# Fitting a minibinder to an IscR family regulator

How can a binder cover exposed nonpolar side chains while also satisfying the carboxylates and backbone groups around them? That is the problem at this site on a DNA-binding IscR family transcriptional regulator from Burkholderiales.

Target: MRNDFRLSRMLHVLVHIYGKEGTASSEQIGAMLDTNPVQVRRMMAGLRDAGYVGSSQGRGGGWALLADPQDLTVGDVYRALGEPAVFALGSTSDHPHCPVERAVTGTLDRALGVAQAALMAEFDRVTLADFIAAARAGKAHA

Starting 71-residue minibinder: QARNRRRLRRVFRAVFRRYARVRRRNPKGYLVRSAEQFMRLVEKRARRHGVRVSRRARRALIREFLRLLNQ

A model of the two together, with the target as the first chain:
Amino acid sequence: MRNDFRLSRMLHVLVHIYGKEGTASSEQIGAMLDTNPVQVRRMMAGLRDAGYVGSSQGRGGGWALLADPQDLTVGDVYRALGEPAVFALGSTSDHPHCPVERAVTGTLDRALGVAQAALMAEFDRVTLADFIAAARAGKAHA
Amino acid sequence: QARNRRRLRRVFRAVFRRYARVRRRNPKGYLVRSAEQFMRLVEKRARRHGVRVSRRARRALIREFLRLLNQ
């Protein structure tokens, strides 16, 4: 399975943590992300190093959202997660001296670069606050 | 210069107010590992509002953050 749902699930986790105005342990986040606490700490470390979340140490500690949802974009979260691959297409170097292979890989790399730039532009226009507002609107009209 | 400095202080206060609110509701809280981590939040908000953060201003705001934590 080449699909990686971690971006979508992490955005959901951040909305959840914001809604509780508290913390979530690595174990609680692991349950939400369908992964183990070690991998959660790895993923959250990127968000922590960027300054978007904080962790408390000791008994009862956990992860808290520090970034204002109005300032945090989908692109910010994507980059903090290590920019996981979005496209299943890649290029190889099976025959690096072959002019045809170089032409093929060059074309694919350019096309993927354009697509990724467009995707990042959209990711940078959507904030966590947009998801929170949409969730509130759904509850009010449900 | 003076307008940018005023806007930067406004950005700092908004970020710190949120941080303080989160910290009060998280009493186990060493929520950031350093003042530099907190400053990344300030710089992110400043960028979204077109506010520049010089190295000198950054150092001054780190000192202010640490001062406020001791109150």

All structures and binding effects here are computed, and only experiments could confirm them. Each variant builds on the running best, initially the starting design. Residues belong to the binder unless marked as the target's.

## The acidic rim and nonpolar center

The first variant, p.Arg25Glu + p.Arg45Glu, reverses two charges: Arg25 on helix 1 pairs with target Glu21, and Arg45 on helix 2 with target Asp68 and Asp71. Predicted affinity is far lower, and no reliable pose emerges. Acids facing acids probably repel.

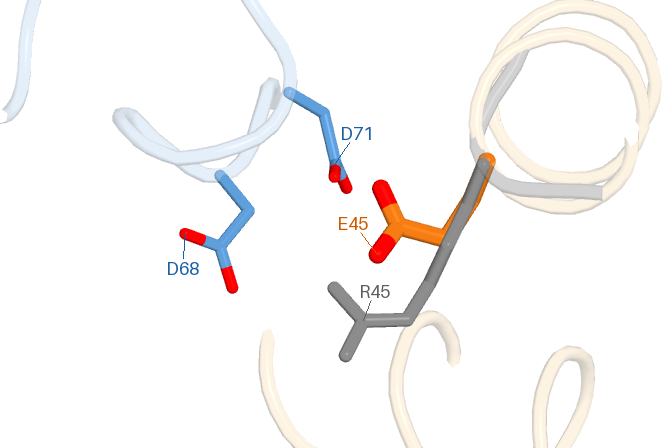
Mutation p.Arg45Glu overlaid on the earlier pose near target Asp68 and Asp71 (old side chain gray, new orange, target blue). These views use one predicted model apiece and draw its polar contacts as dashes; a bond that most other predictions lack is treated as absent in the text.

In p.Tyr19Phe + p.Arg25Asn + p.Arg48His, the original residues touch target Leu66, Glu21, and Gln70 and Asp71, respectively. The variant is predicted to bind worse. Phe19 loses its contact and both salt bridges disappear, plausibly because the arginines' replacements are shorter and largely neutral.

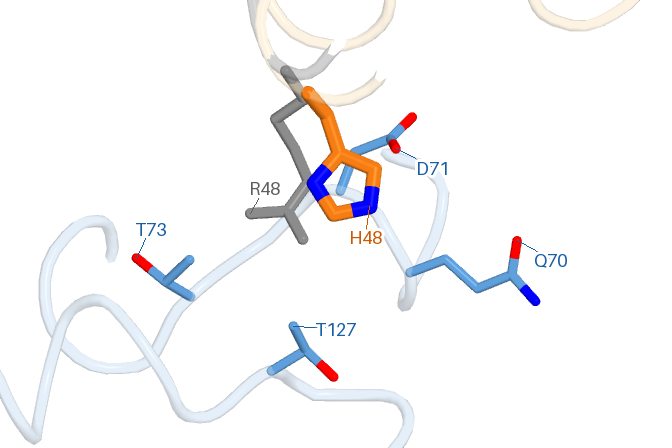
Mutation p.Arg48His beside target Gln70 and Asp71.

Next, p.Arg33Asn + p.Leu41Met changes a loop arginine beside target Arg48 and a helix 2 leucine against target Gly51, Leu66 and Ala67. The pair is predicted to weaken binding. Asn33 only grazes the surface and Met41 misses target Ala67, so lost packing may outweigh any relief from charge repulsion.

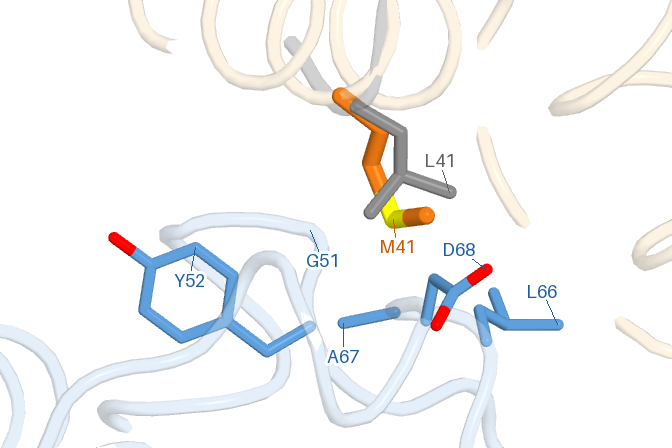
Mutation p.Leu41Met among target Gly51, Leu66 and Ala67.

With p.Tyr19Ile + p.Lys28Arg + p.Arg48Gln, a loosely engaged loop lysine changes alongside the partners of target Leu66 and Asp71. Predicted affinity is lower. Arg28 and Gln48 hydrogen-bond to the target backbone, apparently too little compensation for the lost salt bridge and the packing at position 19.

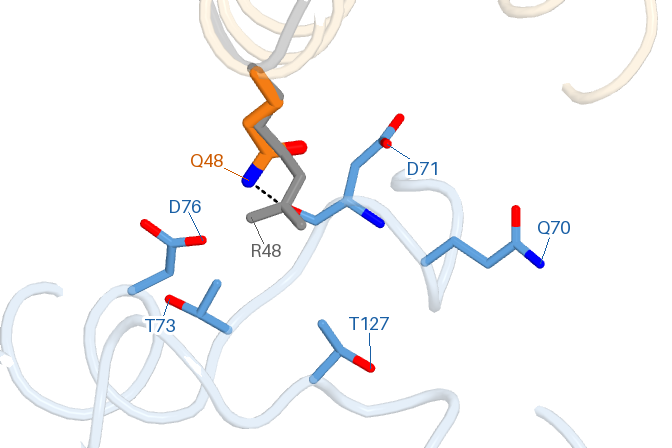
Mutation p.Arg48Gln near target Gln70 and Asp71.

The variant p.Arg33Trp + p.Gln37Trp replaces two neighbors of target Arg48, with Gln37 hydrogen-bonding to its backbone. It is predicted to bind more weakly. Trp33 meets target Leu66, which Leu31 leaves, and Trp37 lies against target Arg48 and Asp49. The added bulk may not repay the lost hydrogen bond.

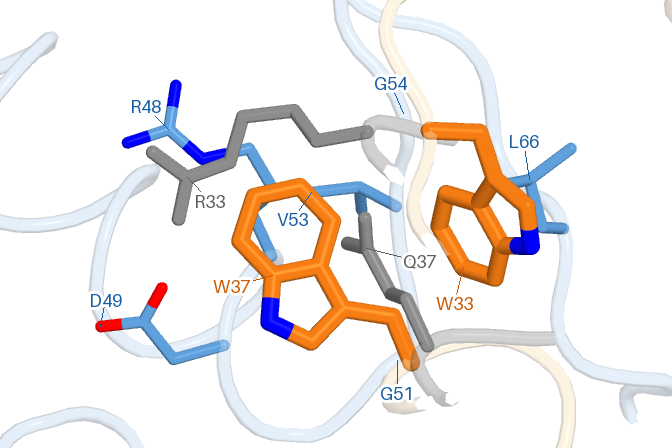
Mutations p.Arg33Trp + p.Gln37Trp around target Arg48, Asp49 and Leu66.

## Helix 2 and the preceding loop

In p.Lys44Leu + p.Arg45Lys, the outgoing Lys44 touches target Tyr52 and pairs with target Asp76, while Arg45 bridges target Asp68 and Asp71. The change is predicted to strengthen binding, and both mutations enter the running best. Leu44 nestles against target Tyr52, Asp71 and Leu72, Lys45 keeps both bridges, and Arg47 takes over target Asp76. The likely benefit is added nonpolar packing with the acids still paired.

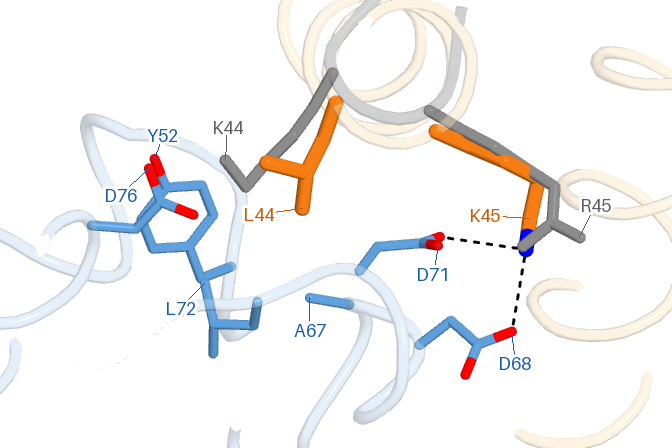
Mutations p.Lys44Leu + p.Arg45Lys with target Tyr52, Asp68, Asp71 and Leu72.

The set p.Tyr19Trp + p.Arg33His + p.Leu44Gln alters that leucine and the neighbors of target Leu66 and Arg48. It is predicted to destabilize the complex. Trp19 keeps its contact, His33 disengages, and Gln44 hydrogen-bonds to target Asp76, which loses its bridge to binder Arg47. That may be a poor exchange.

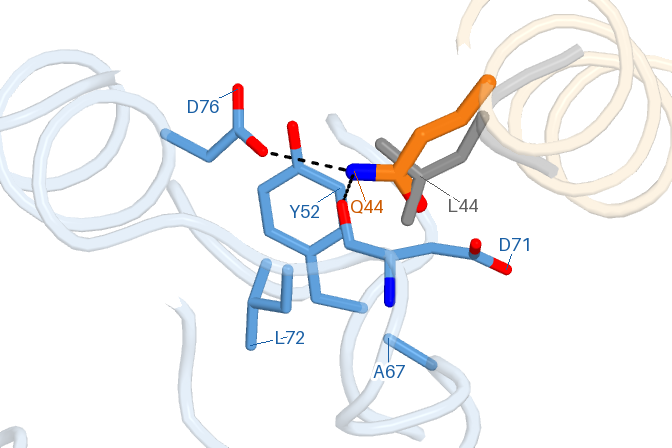
Mutation p.Leu44Gln near target Tyr52, Asp71 and Asp76.

For p.Gln37Phe + p.Leu41Val, the old glutamine brushes target Arg48 and Gly51, and the leucine covers target Leu66 and Ala67. The variant is predicted to bind far worse and cannot be placed reliably. Valine may be too short or phenylalanine too bulky, but there are no contacts to judge by.

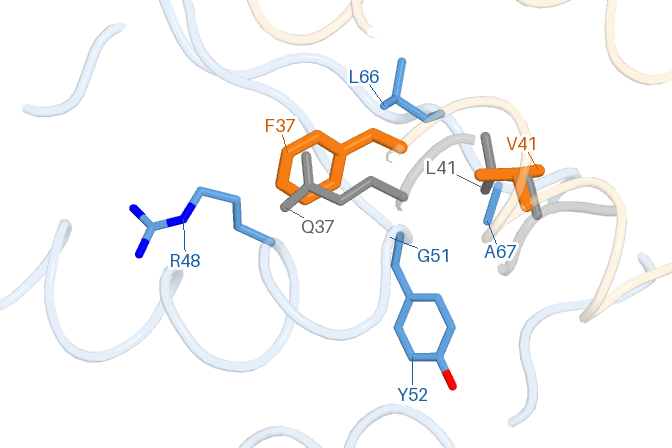
Mutations p.Gln37Phe + p.Leu41Val with target Arg48, Gly51 and Leu66.

In p.Tyr30His + p.Leu31Val + p.Arg48Gln, Tyr30 initially skims target Ser55, Leu31 rests on target Leu66, and Arg48 contacts target Gln70 and Asp71. Predicted affinity is much lower. Val31 hardly reaches its partner, His30 stays peripheral, and Gln48 lacks the hydrogen bond to target Gln70. Several small losses probably add up.

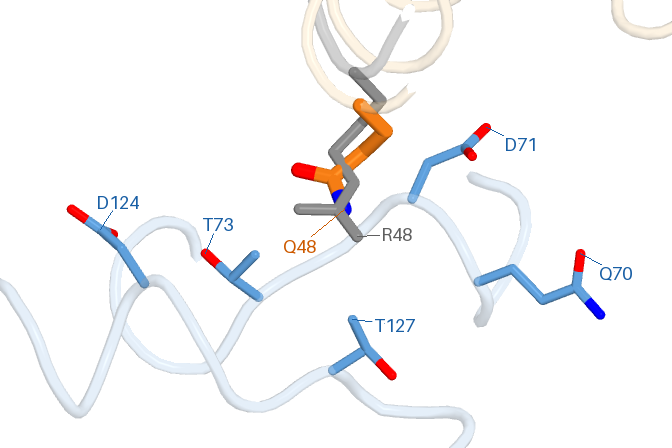
Mutation p.Arg48Gln beside target Gln70, Asp71 and Thr73.

## Both helices around target Leu66

The variant p.Arg9Glu + p.Val22Ile + p.Lys28Gly changes an arginine without a steady partner, a valine on target Leu66, and a lysine grazing target Ser56 and Gln57. It is predicted to bind more tightly and becomes the running best. Of the new residues, only Ile22 holds a contact, still with target Leu66, while Gln37 and Arg47 gain hydrogen bonds to the target backbone. Isoleucine may fill the space better, though the other mutations could act indirectly.

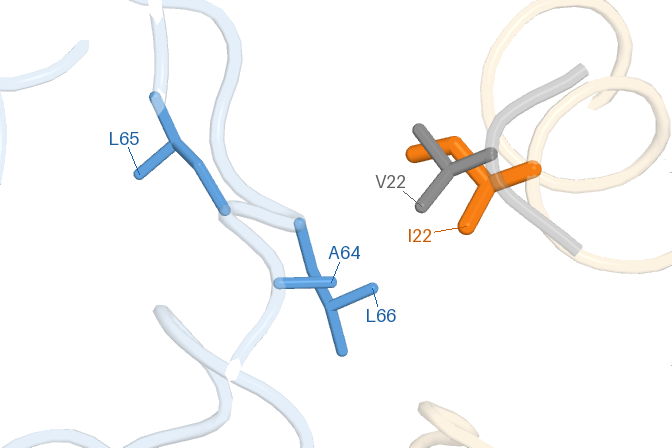
Mutation p.Val22Ile beside target Ala64, Leu65 and Leu66.

Next comes p.Arg33Gln + p.Arg40Leu + p.Leu44Ile. Both arginines engage target Asp49, by salt bridge and backbone hydrogen bond respectively, and Leu44 touches target Tyr52. The combination is predicted to weaken binding. Leu40 and Ile44 both pack, but the bonds to target Asp49 vanish, including Gln37's, which probably explains the decline.

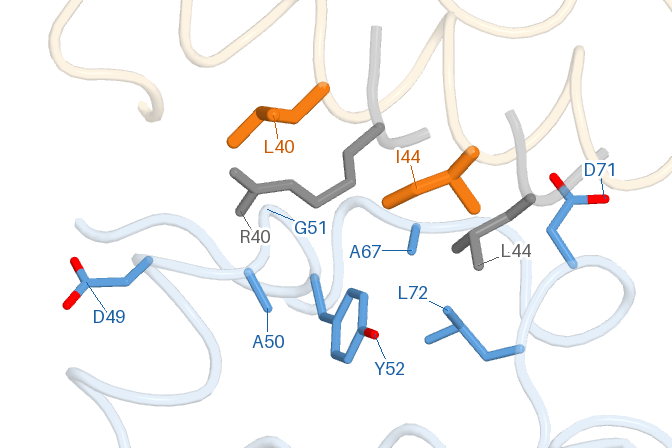
Mutations p.Arg40Leu + p.Leu44Ile near target Asp49, Gly51 and Tyr52.

With p.Ile22Leu + p.Leu41Gly + p.Lys45Arg, two partners of target Leu66 change, along with the lysine bridging target Asp68 and Asp71. Predicted affinity is far lower. Leu22 and Arg45 preserve their contacts, whereas Gly41 abandons target Tyr52, Leu66 and Ala67. Glycine is the likeliest cause, since it leaves a gap and can loosen a helix.

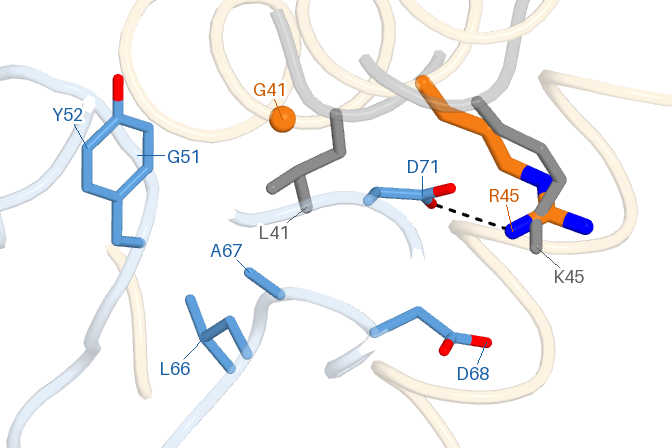
Mutations p.Leu41Gly + p.Lys45Arg with target Tyr52, Leu66, Asp68 and Asp71.

## Polar contacts along the target backbone

In p.Asn26Thr + p.Lys45His + p.Arg48Tyr, Asn26 starts lightly against target Thr23, Lys45 pairs with target Asp68 and Asp71, and Arg48 bonds to target Gln70's backbone. The mutations are predicted to destabilize the complex severely, leaving no dependable pose. Removing positive charge beside the acids is a plausible reason.

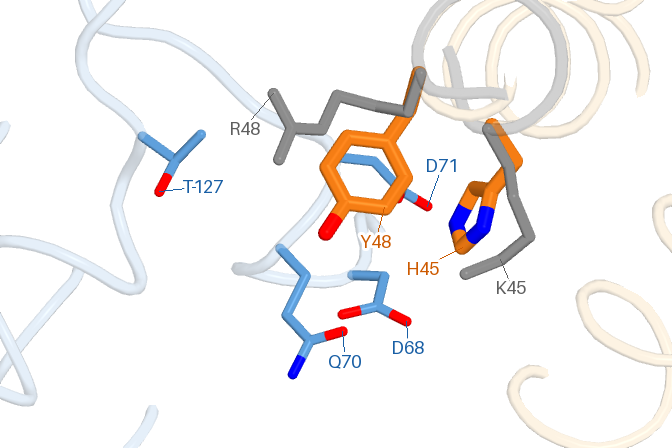
Mutations p.Lys45His + p.Arg48Tyr overlaid on the earlier pose near target Asp68, Gln70 and Asp71.

The set p.Arg18Lys + p.Val32Trp + p.Gln37Lys replaces a marginal valine and two hydrogen-bond donors: Arg18 reaches the backbone of target Leu65 through Ala67, and Gln37 that of target Arg48 and Asp49. It is predicted to bind much more weakly. Of those bonds, only the one to target Ala67 survives, and Arg33 loses its salt bridge. Disruption at either patch could be responsible.

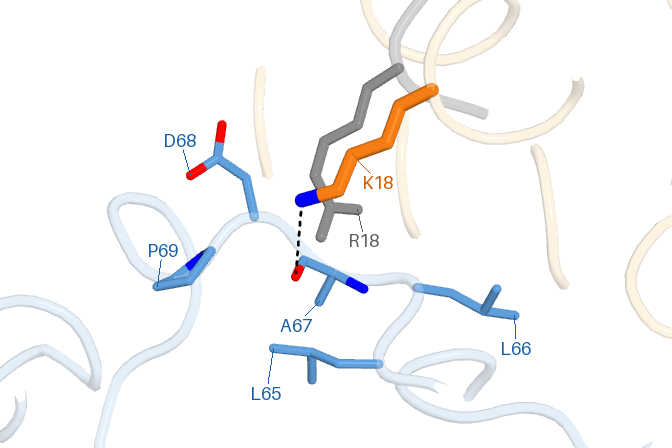
Mutation p.Arg18Lys beside target Leu65, Leu66 and Ala67.

The pair p.Arg18Pro + p.Arg25Glu removes the same Arg18 and an arginine that now merely brushes target Glu21. Predicted affinity is about unchanged, and the running best stands. Neither new residue holds a contact, although Arg48 gains a hydrogen bond to target Gln70. The contacts do not explain this tolerance, but it suggests that Arg18's bonds are dispensable.

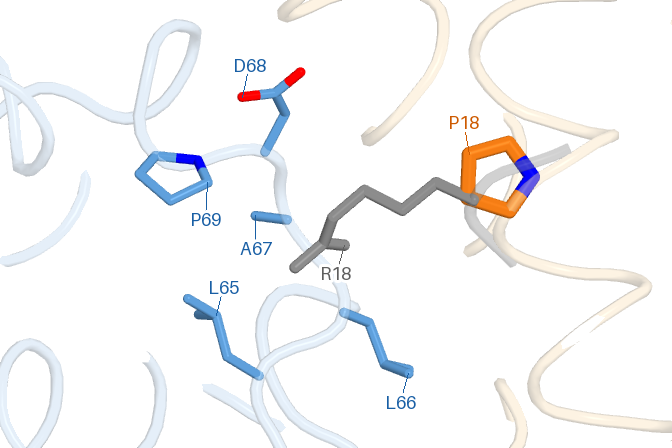
Mutation p.Arg18Pro near target Leu65, Leu66 and Ala67.

In p.Val32Phe + p.Arg40Met, the valine skims target Gly51 and Leu66, while the arginine touches target Ala50 and bonds to target Asp49's backbone. The variant is predicted to bind far worse. Phe32 reaches target Leu66 and Met40 keeps its packing, but positions 33 and 40 both release target Asp49, probably the greater effect.

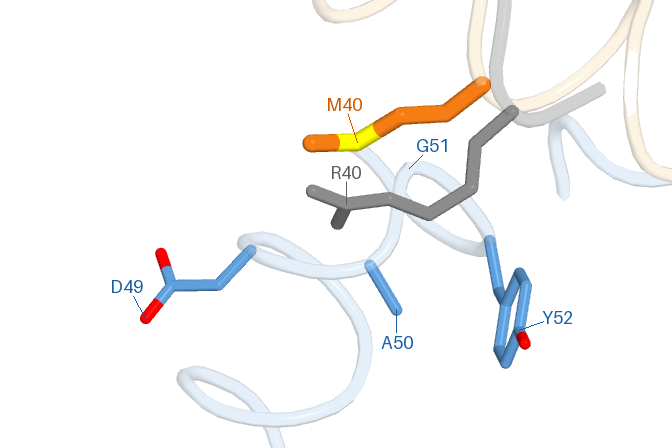
Mutation p.Arg40Met beside target Asp49 and Ala50.

## The whole interface

The overall best carries p.Arg9Glu + p.Val22Ile + p.Lys28Gly + p.Lys44Leu + p.Arg45Lys. It has a confidently modelled interface and is predicted to bind far better than the start.

Final sequence: QARNRRRLERVFRAVFRRYARIRRRNPGGYLVRSAEQFMRLVELKARRHGVRVSRRARRALIREFLRLLNQ

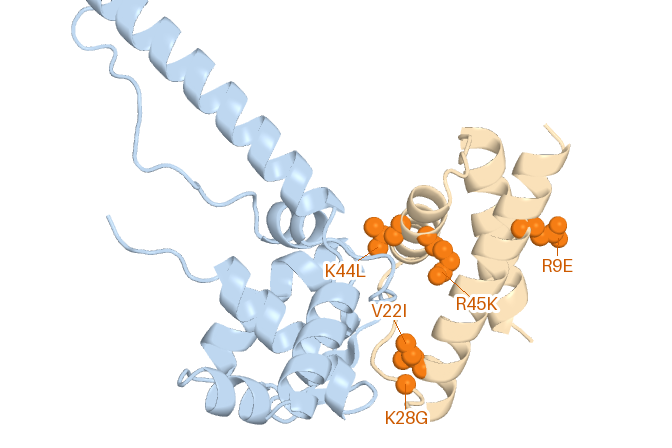
The final complex, with the target pale blue, the binder pale orange and mutated side chains as orange spheres.

The predictions favor an aliphatic center, with Ile22 and Leu41 on target Leu66, and Leu41 and Leu44 on target Tyr52. Beside it, the aromatic Tyr30 lies along target Ser55 and Trp63. Around the center, they favor positive charges and hydrogen-bond donors: Lys45 for target Asp68 and Asp71, Arg47 for target Asp76, Arg48 for target Gln70, and Arg33, Gln37 and Arg40 for target Asp49.

Because the mutations come in groups, individual preferences remain inferences. With that caution, the predictions argue against shrinking Leu41, removing positive charge at positions 45 or 48, or trading the polar contacts around target Asp49 for nonpolar bulk.